# A helical minibinder against a DUF7674 domain-containing protein

The target was a DUF7674 domain-containing protein from Bacteroidota. The binding site lay toward the C-terminal end of the sequence shown, on a mostly helical surface where leucines sat among charged side chains.

Target sequence: MESRIQKTLVQWFPDAFADVKKTALKSDYELLNHFAKHTKSLIKHDSENKSEPFKIINLLYSKGSLFERNAIENAFFYVLAFEENPQTLRQNLSLMPEPLRAVYLKTILEN

Starting binder, 79 residues: SKEKERAKKMIEEQKQIFKILVEEYAEILKSGKNPYSLETRLEVVEFFLYLAEQLGENGEHVKFLKKERKKTKKEIAAQ

The two are predicted to dock like this:
């Protein structure tokens, strides 16, 4: 059974998962961890599409169940926030839609 | 003395992070779509003020937070 998160992320970001078999992604948490690392890579390399992950995460979060929202917080935002410095923190915030900035802030403060 | 320089640099970096987060919090409060409950707002402000003490911060961001704490406590009491 393929989750809503998995269907959406693989469909909209085939490049992020081009080197990963669909059957190798066992859980939403593993998939979101991978996507967070991909997002950090796009930002680090100043890729043209560096803001696109946040648009899709915002869609998934805004229409998500409590379970899906918790998965995004604990698996995506937690990984995104890991080892930030002032420069990367400012950059992450600048790329996020407003609703996600509030979620990201709370995730940082709880850790 | 190299250890002192590393600690000083780390403290300065943490001060910068603190200021960025307080500024983002202020932006969220100003938005028409503030997602935080009154209880969450008090928790966040109290945590920021704790961090300010640990970092030795005592500037405009701390003045804002003290004012916001007072406002939030007043709003909670008025429920």
């Amino acid at each position: 059974m393929e989750s809503r998160i998995q269907k959406t992320l693989v469909q909209w970001f085939p490049d992020a998962f081009a080197d990963v078999k669909k059957t190798a992604l066992k859980s939403d948490y593993e998939l979101l961890n991978h996507f967070a690392k991909h997002t950090k890579s796009l930002i680090k390399h100043d890729s043209e599409n560096k803001s696109e992950p946040f648009k899709i995460i915002n869609l998934l979060y805004s229409k998500g169940s409590l379970f899906e929202r918790n998965a995004i917080e604990n698996a995506f935002f937690y990984v995104l926030a890991f080892e930030e410095n002032p420069q990367t923190l400012r950059q992450n915030l600048s790329l996020m839609p407003e609703p996600l900035r509030a979620v990201y802030l709370k995730t940082i403060l709880e850790n | 003395s190299k250890e002192k320089e590393r600690a000083k640099k780390m403290i300065e970096e943490q001060k910068q992070i603190f200021k960025i987060l307080v500024e983002e919090y202020a932006e969220i409060l100003k938005s028409g779509k503030n997602p935080y409950s009154l209880e969450t707002r008090l928790e966040v402000v109290e945590f920021f003020l704790y961090l300010a003490e640990q970092l030795g911060e005592n500037g405009e961001h701390v003045k804002f937070l003290k004012k916001e704490r007072k406002k939030t406590k007043k709003e909670i009491a008025a429920q």

All structures and outcomes were computed rather than measured, with each effect judged by comparing predicted interfaces.

In the starting model, binder helix 1 ran across target Pro86, Leu89, Leu93 and Leu105. The loop after it met target Ala102, and binder helix 2 covered target Leu109. Each round made one substitution in the baseline, meaning the best design up to that point.

## The hydrophobic face of helix 1

Round 1 made Y25E in helix 1, where binder Tyr25 had rested against target Leu105. With this substitution, the complex was predicted to form far less readily. The variant could not be placed on the target with confidence, so it had no new contacts to interpret. A charged carboxylate was probably a poor replacement for an aromatic ring beside a leucine. Tyr25 was kept.

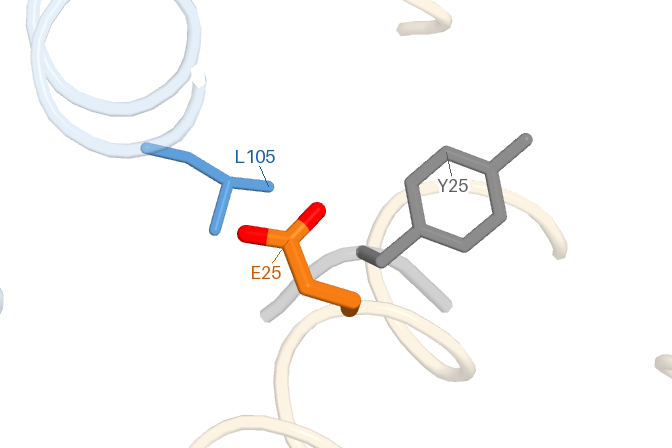
Y25E beside target Leu105, with the variant laid onto the baseline pose, the old side chain in gray, the new one in orange and the target residue in blue. These views use one predicted model apiece and draw its polar contacts as dashes; the text goes by what most predictions agree on, which may be fewer bonds.

Round 2 made I20W. Binder Ile20, also in helix 1, had nestled against target Pro86, Leu89 and Arg90. Predicted affinity following I20W turned out far lower, and no reliable binding arrangement emerged. Tryptophan is hydrophobic too, but its broad, rigid ring may not have fitted the space that isoleucine occupied. The baseline did not change.

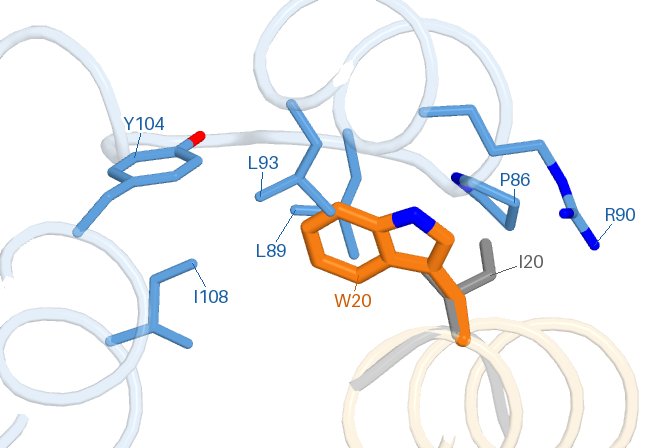
I20W laid onto the baseline pose, among target Pro86, Leu89, Arg90, Leu93, Tyr104 and Ile108.

Round 3 tested L21V at the next position, where binder Leu21 had touched target Leu89, Leu105 and Ile108. On a quick computational pass, L21V seemed to hurt binding badly, and the binder's placement became uncertain. Valine is shorter than leucine and branches at the beta carbon, right next to the backbone, so it plausibly failed to fill this nonpolar patch. Leu21 stayed.

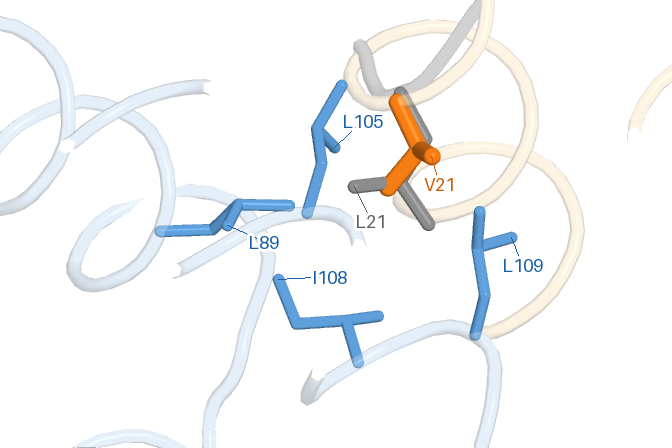
L21V with target Leu89, Leu105, Ile108 and Leu109.

## Helix 2 opposite target Leu109

Round 4 made F47N in helix 2, where the ring of binder Phe47 had lain against target Leu109. As a result of F47N, modelled affinity increased greatly. Asn47 only grazed target Leu109 and Glu110, but contacts shifted elsewhere. Binder Ile17 now reached target Asn85, binder Glu24 reached target Leu105, and binder Thr40 met target Lys106. Meanwhile, binder Leu21 and Tyr25 drew away from target Leu105.

Since the asparagine itself touched so little, the gain may have come from removing a bulky ring that had kept the helices from settling onto the site. The F47N variant became the baseline.

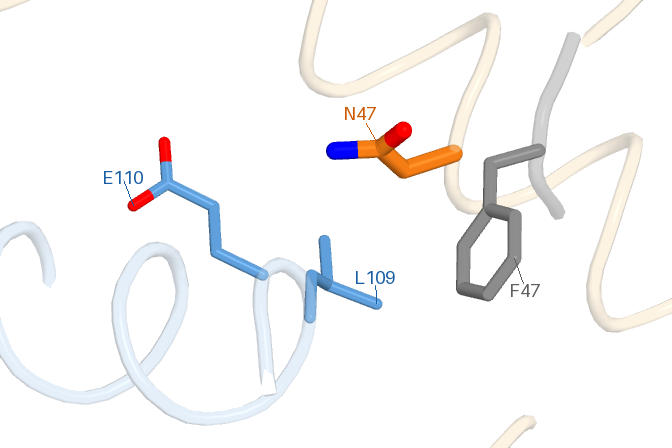
F47N next to target Leu109 and Glu110.

## Around target Ala102

Round 5 made Y36K in the loop between the helices. Binder Tyr36 had leaned on target Ala102 and formed a hydrogen bond to its backbone. With lysine there, the complex was expected to form far less readily, and the model settled on no dependable pose. Lysine can donate hydrogen bonds, but its flexible, charged chain probably could not replace a ring that both covered the alanine and held a hydroxyl in position. Tyr36 was retained.

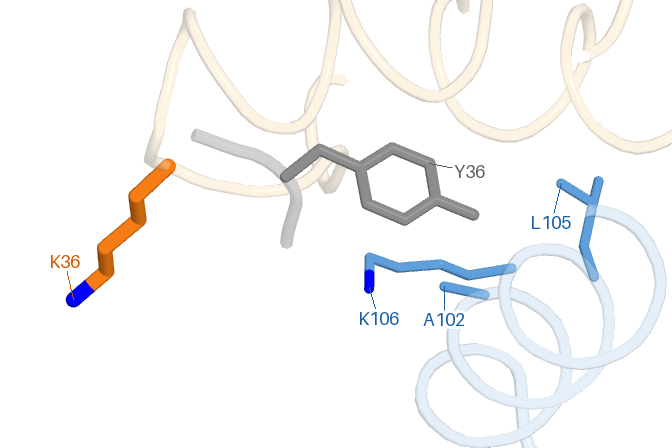
Y36K laid onto the baseline pose, near target Ala102, Leu105 and Lys106.

Round 6 made I28K late in helix 1, where binder Ile28 had also been in contact with target Ala102. Computed affinity following I28K turned out far lower, with no trustworthy structure for the complex. The methyl group of alanine offers nothing to offset the burial of a charge, and nearby target Arg101 may also have repelled the lysine. The substitution was dropped.

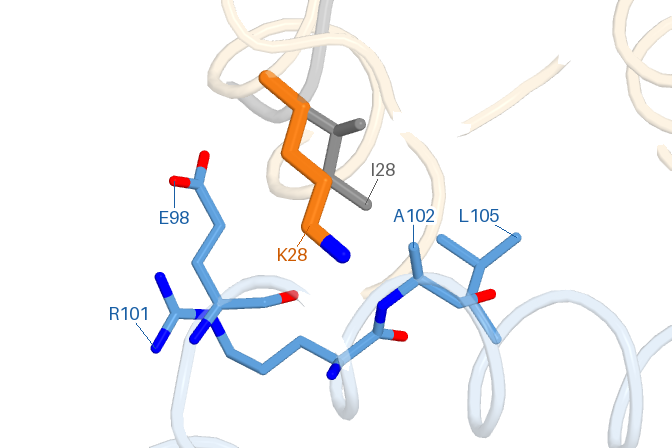
I28K laid onto the baseline pose, with target Glu98, Arg101, Ala102 and Leu105.

## The middle of helix 1

Round 7 tested E24S. Binder Glu24 had stretched along target Leu93, Arg101 and Leu105, forming a salt bridge with the arginine. At first look, E24S seemed to hurt predicted binding. Ser24 merely brushed target Leu93 and Leu105 and no longer reached Arg101. Serine was probably too short, although this round could not separate the loss of packing from the loss of charge. Glu24 stayed.

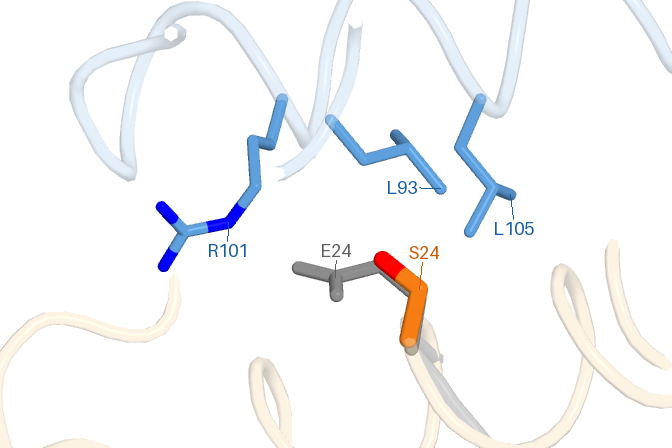
E24S facing target Leu93, Arg101 and Leu105.

Round 8 made E24Y, again replacing the glutamate that paired with target Arg101 and lay along target Leu93 and Leu105. As a result, predicted affinity decreased. Tyr24 still touched target Leu93 and Arg101, but lacked the salt bridge and the Leu105 contact. Elsewhere, binder Glu23 formed a salt bridge with target Arg90, while binder Ser31 lost its hydrogen bond to target Glu98. A stiff ring apparently followed this surface less well than a slender chain, and the new ion pair did not make up the difference. The baseline stood.

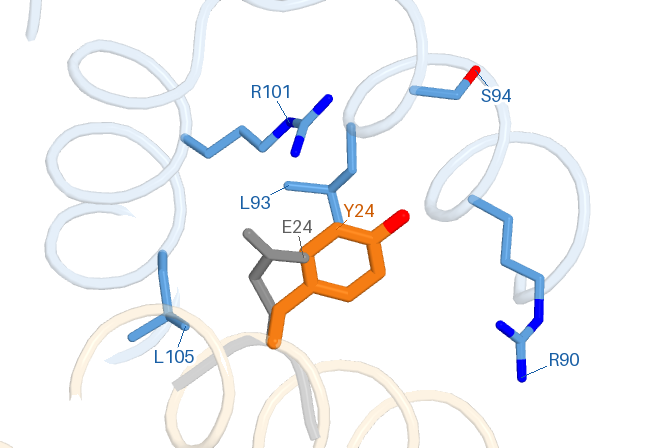
E24Y with target Arg90, Leu93, Ser94, Arg101 and Leu105.

Round 9 made L21I. In the current baseline, binder Leu21 sat against target Leu89 and Ile108. With isoleucine in its place, the modelled complex formed less readily. Ile21 kept those neighbors and added target Leu105 and Leu109, so the contacts did not explain the decline. One possibility was that beta branching, which isoleucine shares with valine, suited this helical position poorly. Leucine was kept.

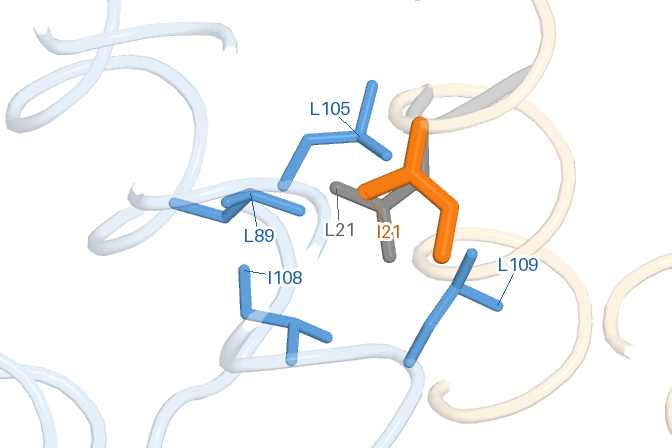
L21I among target Leu89, Leu105, Ile108 and Leu109.

Round 10 made I20Q, replacing the binder isoleucine that covered target Pro86, Leu89 and Arg90. Expected affinity following I20Q turned out far lower, and the binder had no well-defined position on the target. Glutamine is generally comfortable in a helix, so the likelier problem was a polar amide against a largely nonpolar surface. Together with I20W, this suggested that the position needed both hydrophobicity and moderate size. Ile20 remained.

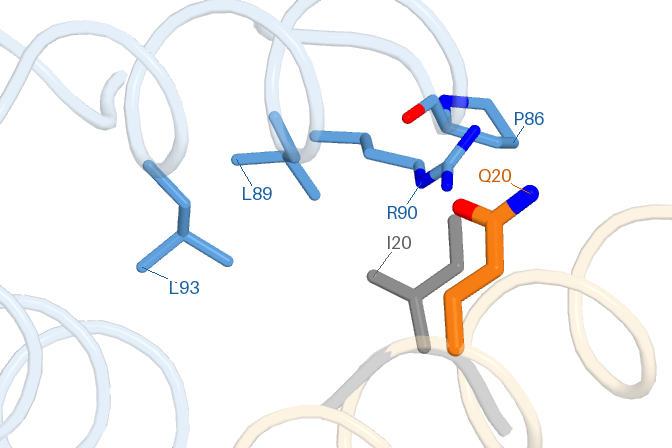
I20Q beside target Pro86, Leu89, Arg90 and Leu93.

Round 11 tested L21F at the binder leucine lying against target Leu89 and Ile108. A quick read of the prediction suggested that L21F hurt binding severely. The pose was too uncertain for contacts to be assigned. Phenylalanine preserved the nonpolar character, which pointed to its wide, flat ring as the probable difficulty. The baseline was left as it was.

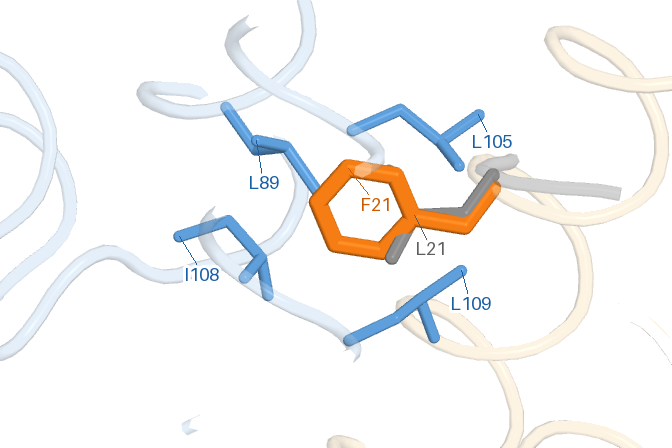
L21F with target Leu89, Leu105, Ile108 and Leu109.

Round 12 made L21W, at the same contact with target Leu89 and Ile108. As a result of L21W, computed affinity decreased sharply. Trp21 touched target Leu89 and Leu93 but not Ile108, and binder Glu24 lost its contact with target Leu105. The indole seemed too large for the space leucine had used, and accommodating it elsewhere may have disturbed the neighboring packing. It was not carried forward.

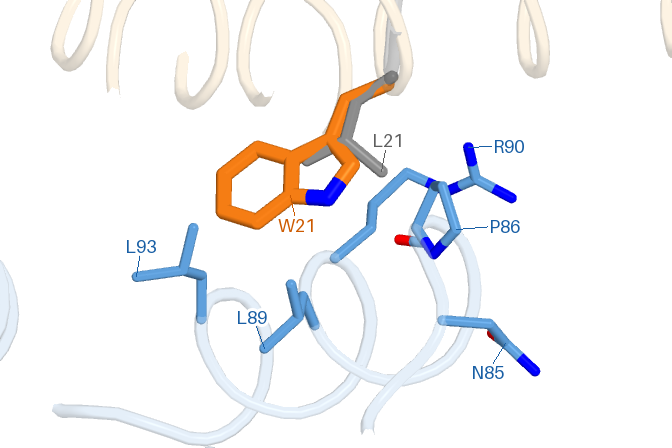
L21W with the previous binder laid onto the new pose, near target Asn85, Pro86, Leu89, Arg90 and Leu93.

Round 13 made E24Q, exchanging the carboxylate of binder Glu24 for an amide. The glutamate had contacted target Leu93 and Leu105 and paired with target Arg101. After this substitution, the complex was predicted to form about as readily as before. Gln24 lay against the same residues, without the salt bridge. Set beside the serine and tyrosine variants, this implied that length and shape mattered more here than charge. With no clear gain, the baseline kept Glu24.

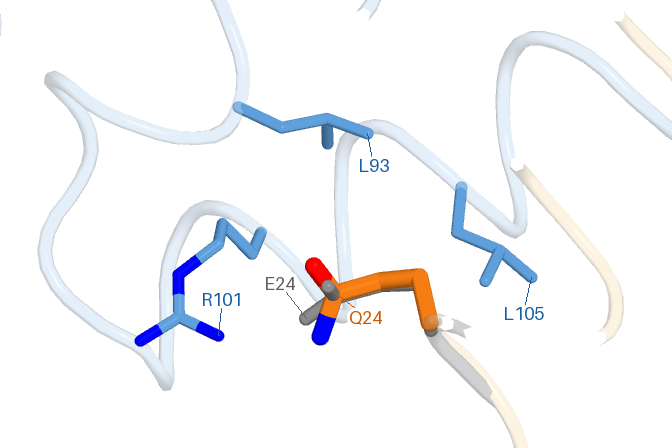
E24Q alongside target Leu93, Arg101 and Leu105.

Round 14 made L21M, replacing the binder leucine next to target Leu89 and Ile108. Predicted affinity following L21M turned out essentially unchanged. Met21 kept target Ile108 and traded Leu89 for Leu105. Binder Ile28 gained contact with target Arg101 and binder Asn47 with target Leu109, while binder Phe48 lost target Leu105. Methionine is close to leucine in volume and has neither a beta branch nor a ring, which could explain why it was tolerated where the other replacements were not. Leu21 stayed in the baseline.

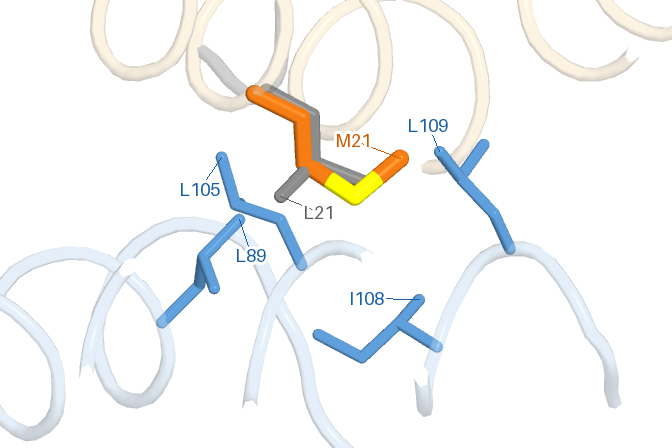
L21M amid target Leu89, Leu105, Ile108 and Leu109.

## The connecting loop and helix 2

Round 15 tested P35Y in the loop, where binder Pro35 had rested on target Ala102. On a quick pass, P35Y seemed to help modelled binding. Tyr35 kept that contact, extended over target Glu98 and Pro99, and formed a hydrogen bond with Glu98. Binder Ser31 gave up its own hydrogen bond to that glutamate, and binder Tyr25 returned to target Leu105.

The tyrosine probably helped by covering more of the rim of the site while offering a polar partner to the acidic side chain, though removing proline may also have relaxed the loop. P35Y joined F47N in the baseline.

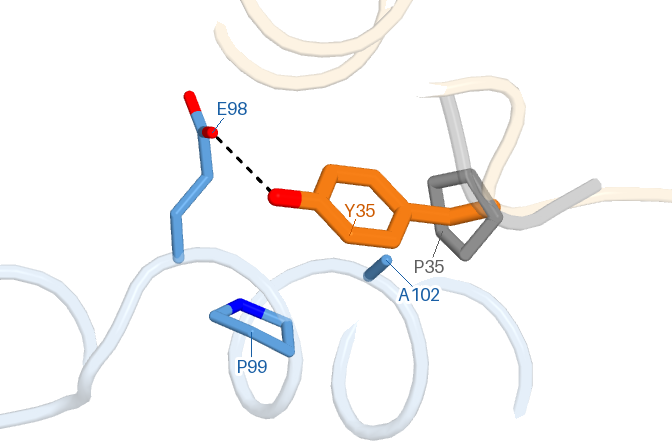
P35Y with target Glu98, Pro99 and Ala102.

Round 16 made F48L in helix 2, where binder Phe48 had spanned target Leu105 and Leu109. After F48L, expected affinity roughly held. Leu48 touched only target Leu109, but binder Leu21 gained target Leu105 and Leu109. Binder Val44 also reached target Leu105, as binder Glu24 moved off it. Neighboring nonpolar side chains appeared to compensate for the missing ring. Phe48 was retained.

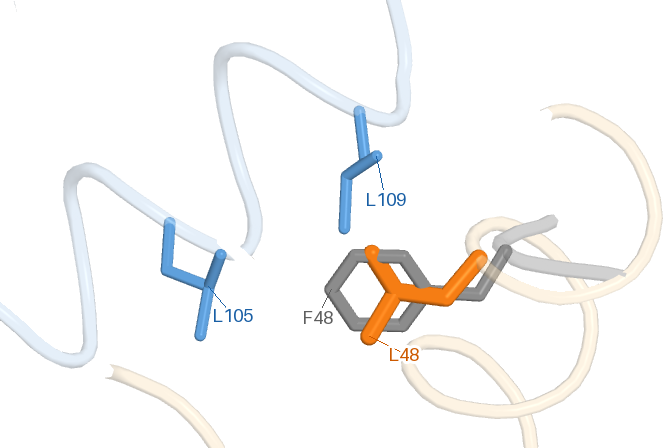
F48L opposite target Leu105 and Leu109.

## The interface as a whole

The best design overall was F47N/P35Y. It ranked far above the starting binder in predicted binding, and its interface was modelled with confidence.

Final sequence: SKEKERAKKMIEEQKQIFKILVEEYAEILKSGKNYYSLETRLEVVENFLYLAEQLGENGEHVKFLKKERKKTKKEIAAQ

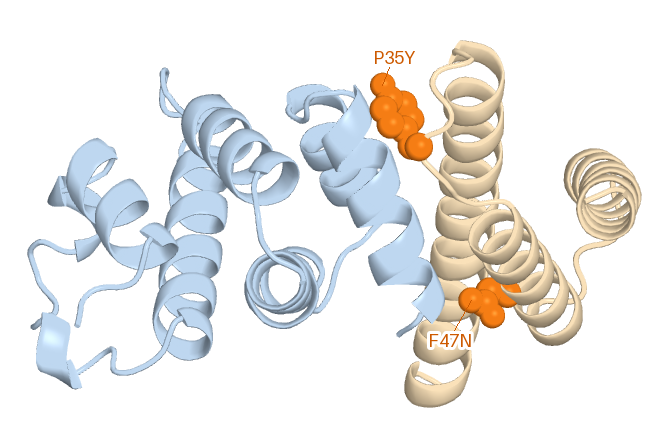
The whole F47N/P35Y complex, with the target in pale blue, the binder in pale orange and the side chains that differ from the start as orange spheres.

The predictions favored a closely fitted nonpolar face on binder helix 1. Position 20 did best with isoleucine against target Pro86, Leu89 and Arg90, and position 21 with leucine or methionine near target Ile108. Binder Tyr25 on target Leu105 and binder Ile28 on target Ala102 were each strongly preferred to the charged replacement tried. Position 24 accepted glutamate or glutamine, both long and slim enough to lie along target Leu93, Arg101 and Leu105, and the salt bridge appeared dispensable.

In the binder loop, the predictions favored tyrosines that combined packing with a hydrogen bond, Tyr35 to target Glu98 and Tyr36 to the backbone of target Ala102. On helix 2, they much preferred the smaller, polar asparagine to phenylalanine at position 47, leaving target Leu109 to binder Val44 and to either phenylalanine or leucine at position 48.

They disfavored a large ring or a polar amide at binder position 20, beta-branched or aromatic residues at 21, a very short or aromatic side chain at 24, glutamate at 25, and lysine at 28 or 36. On this site, a side chain's shape appeared to be a better guide to predicted affinity than added bulk or extra contacts.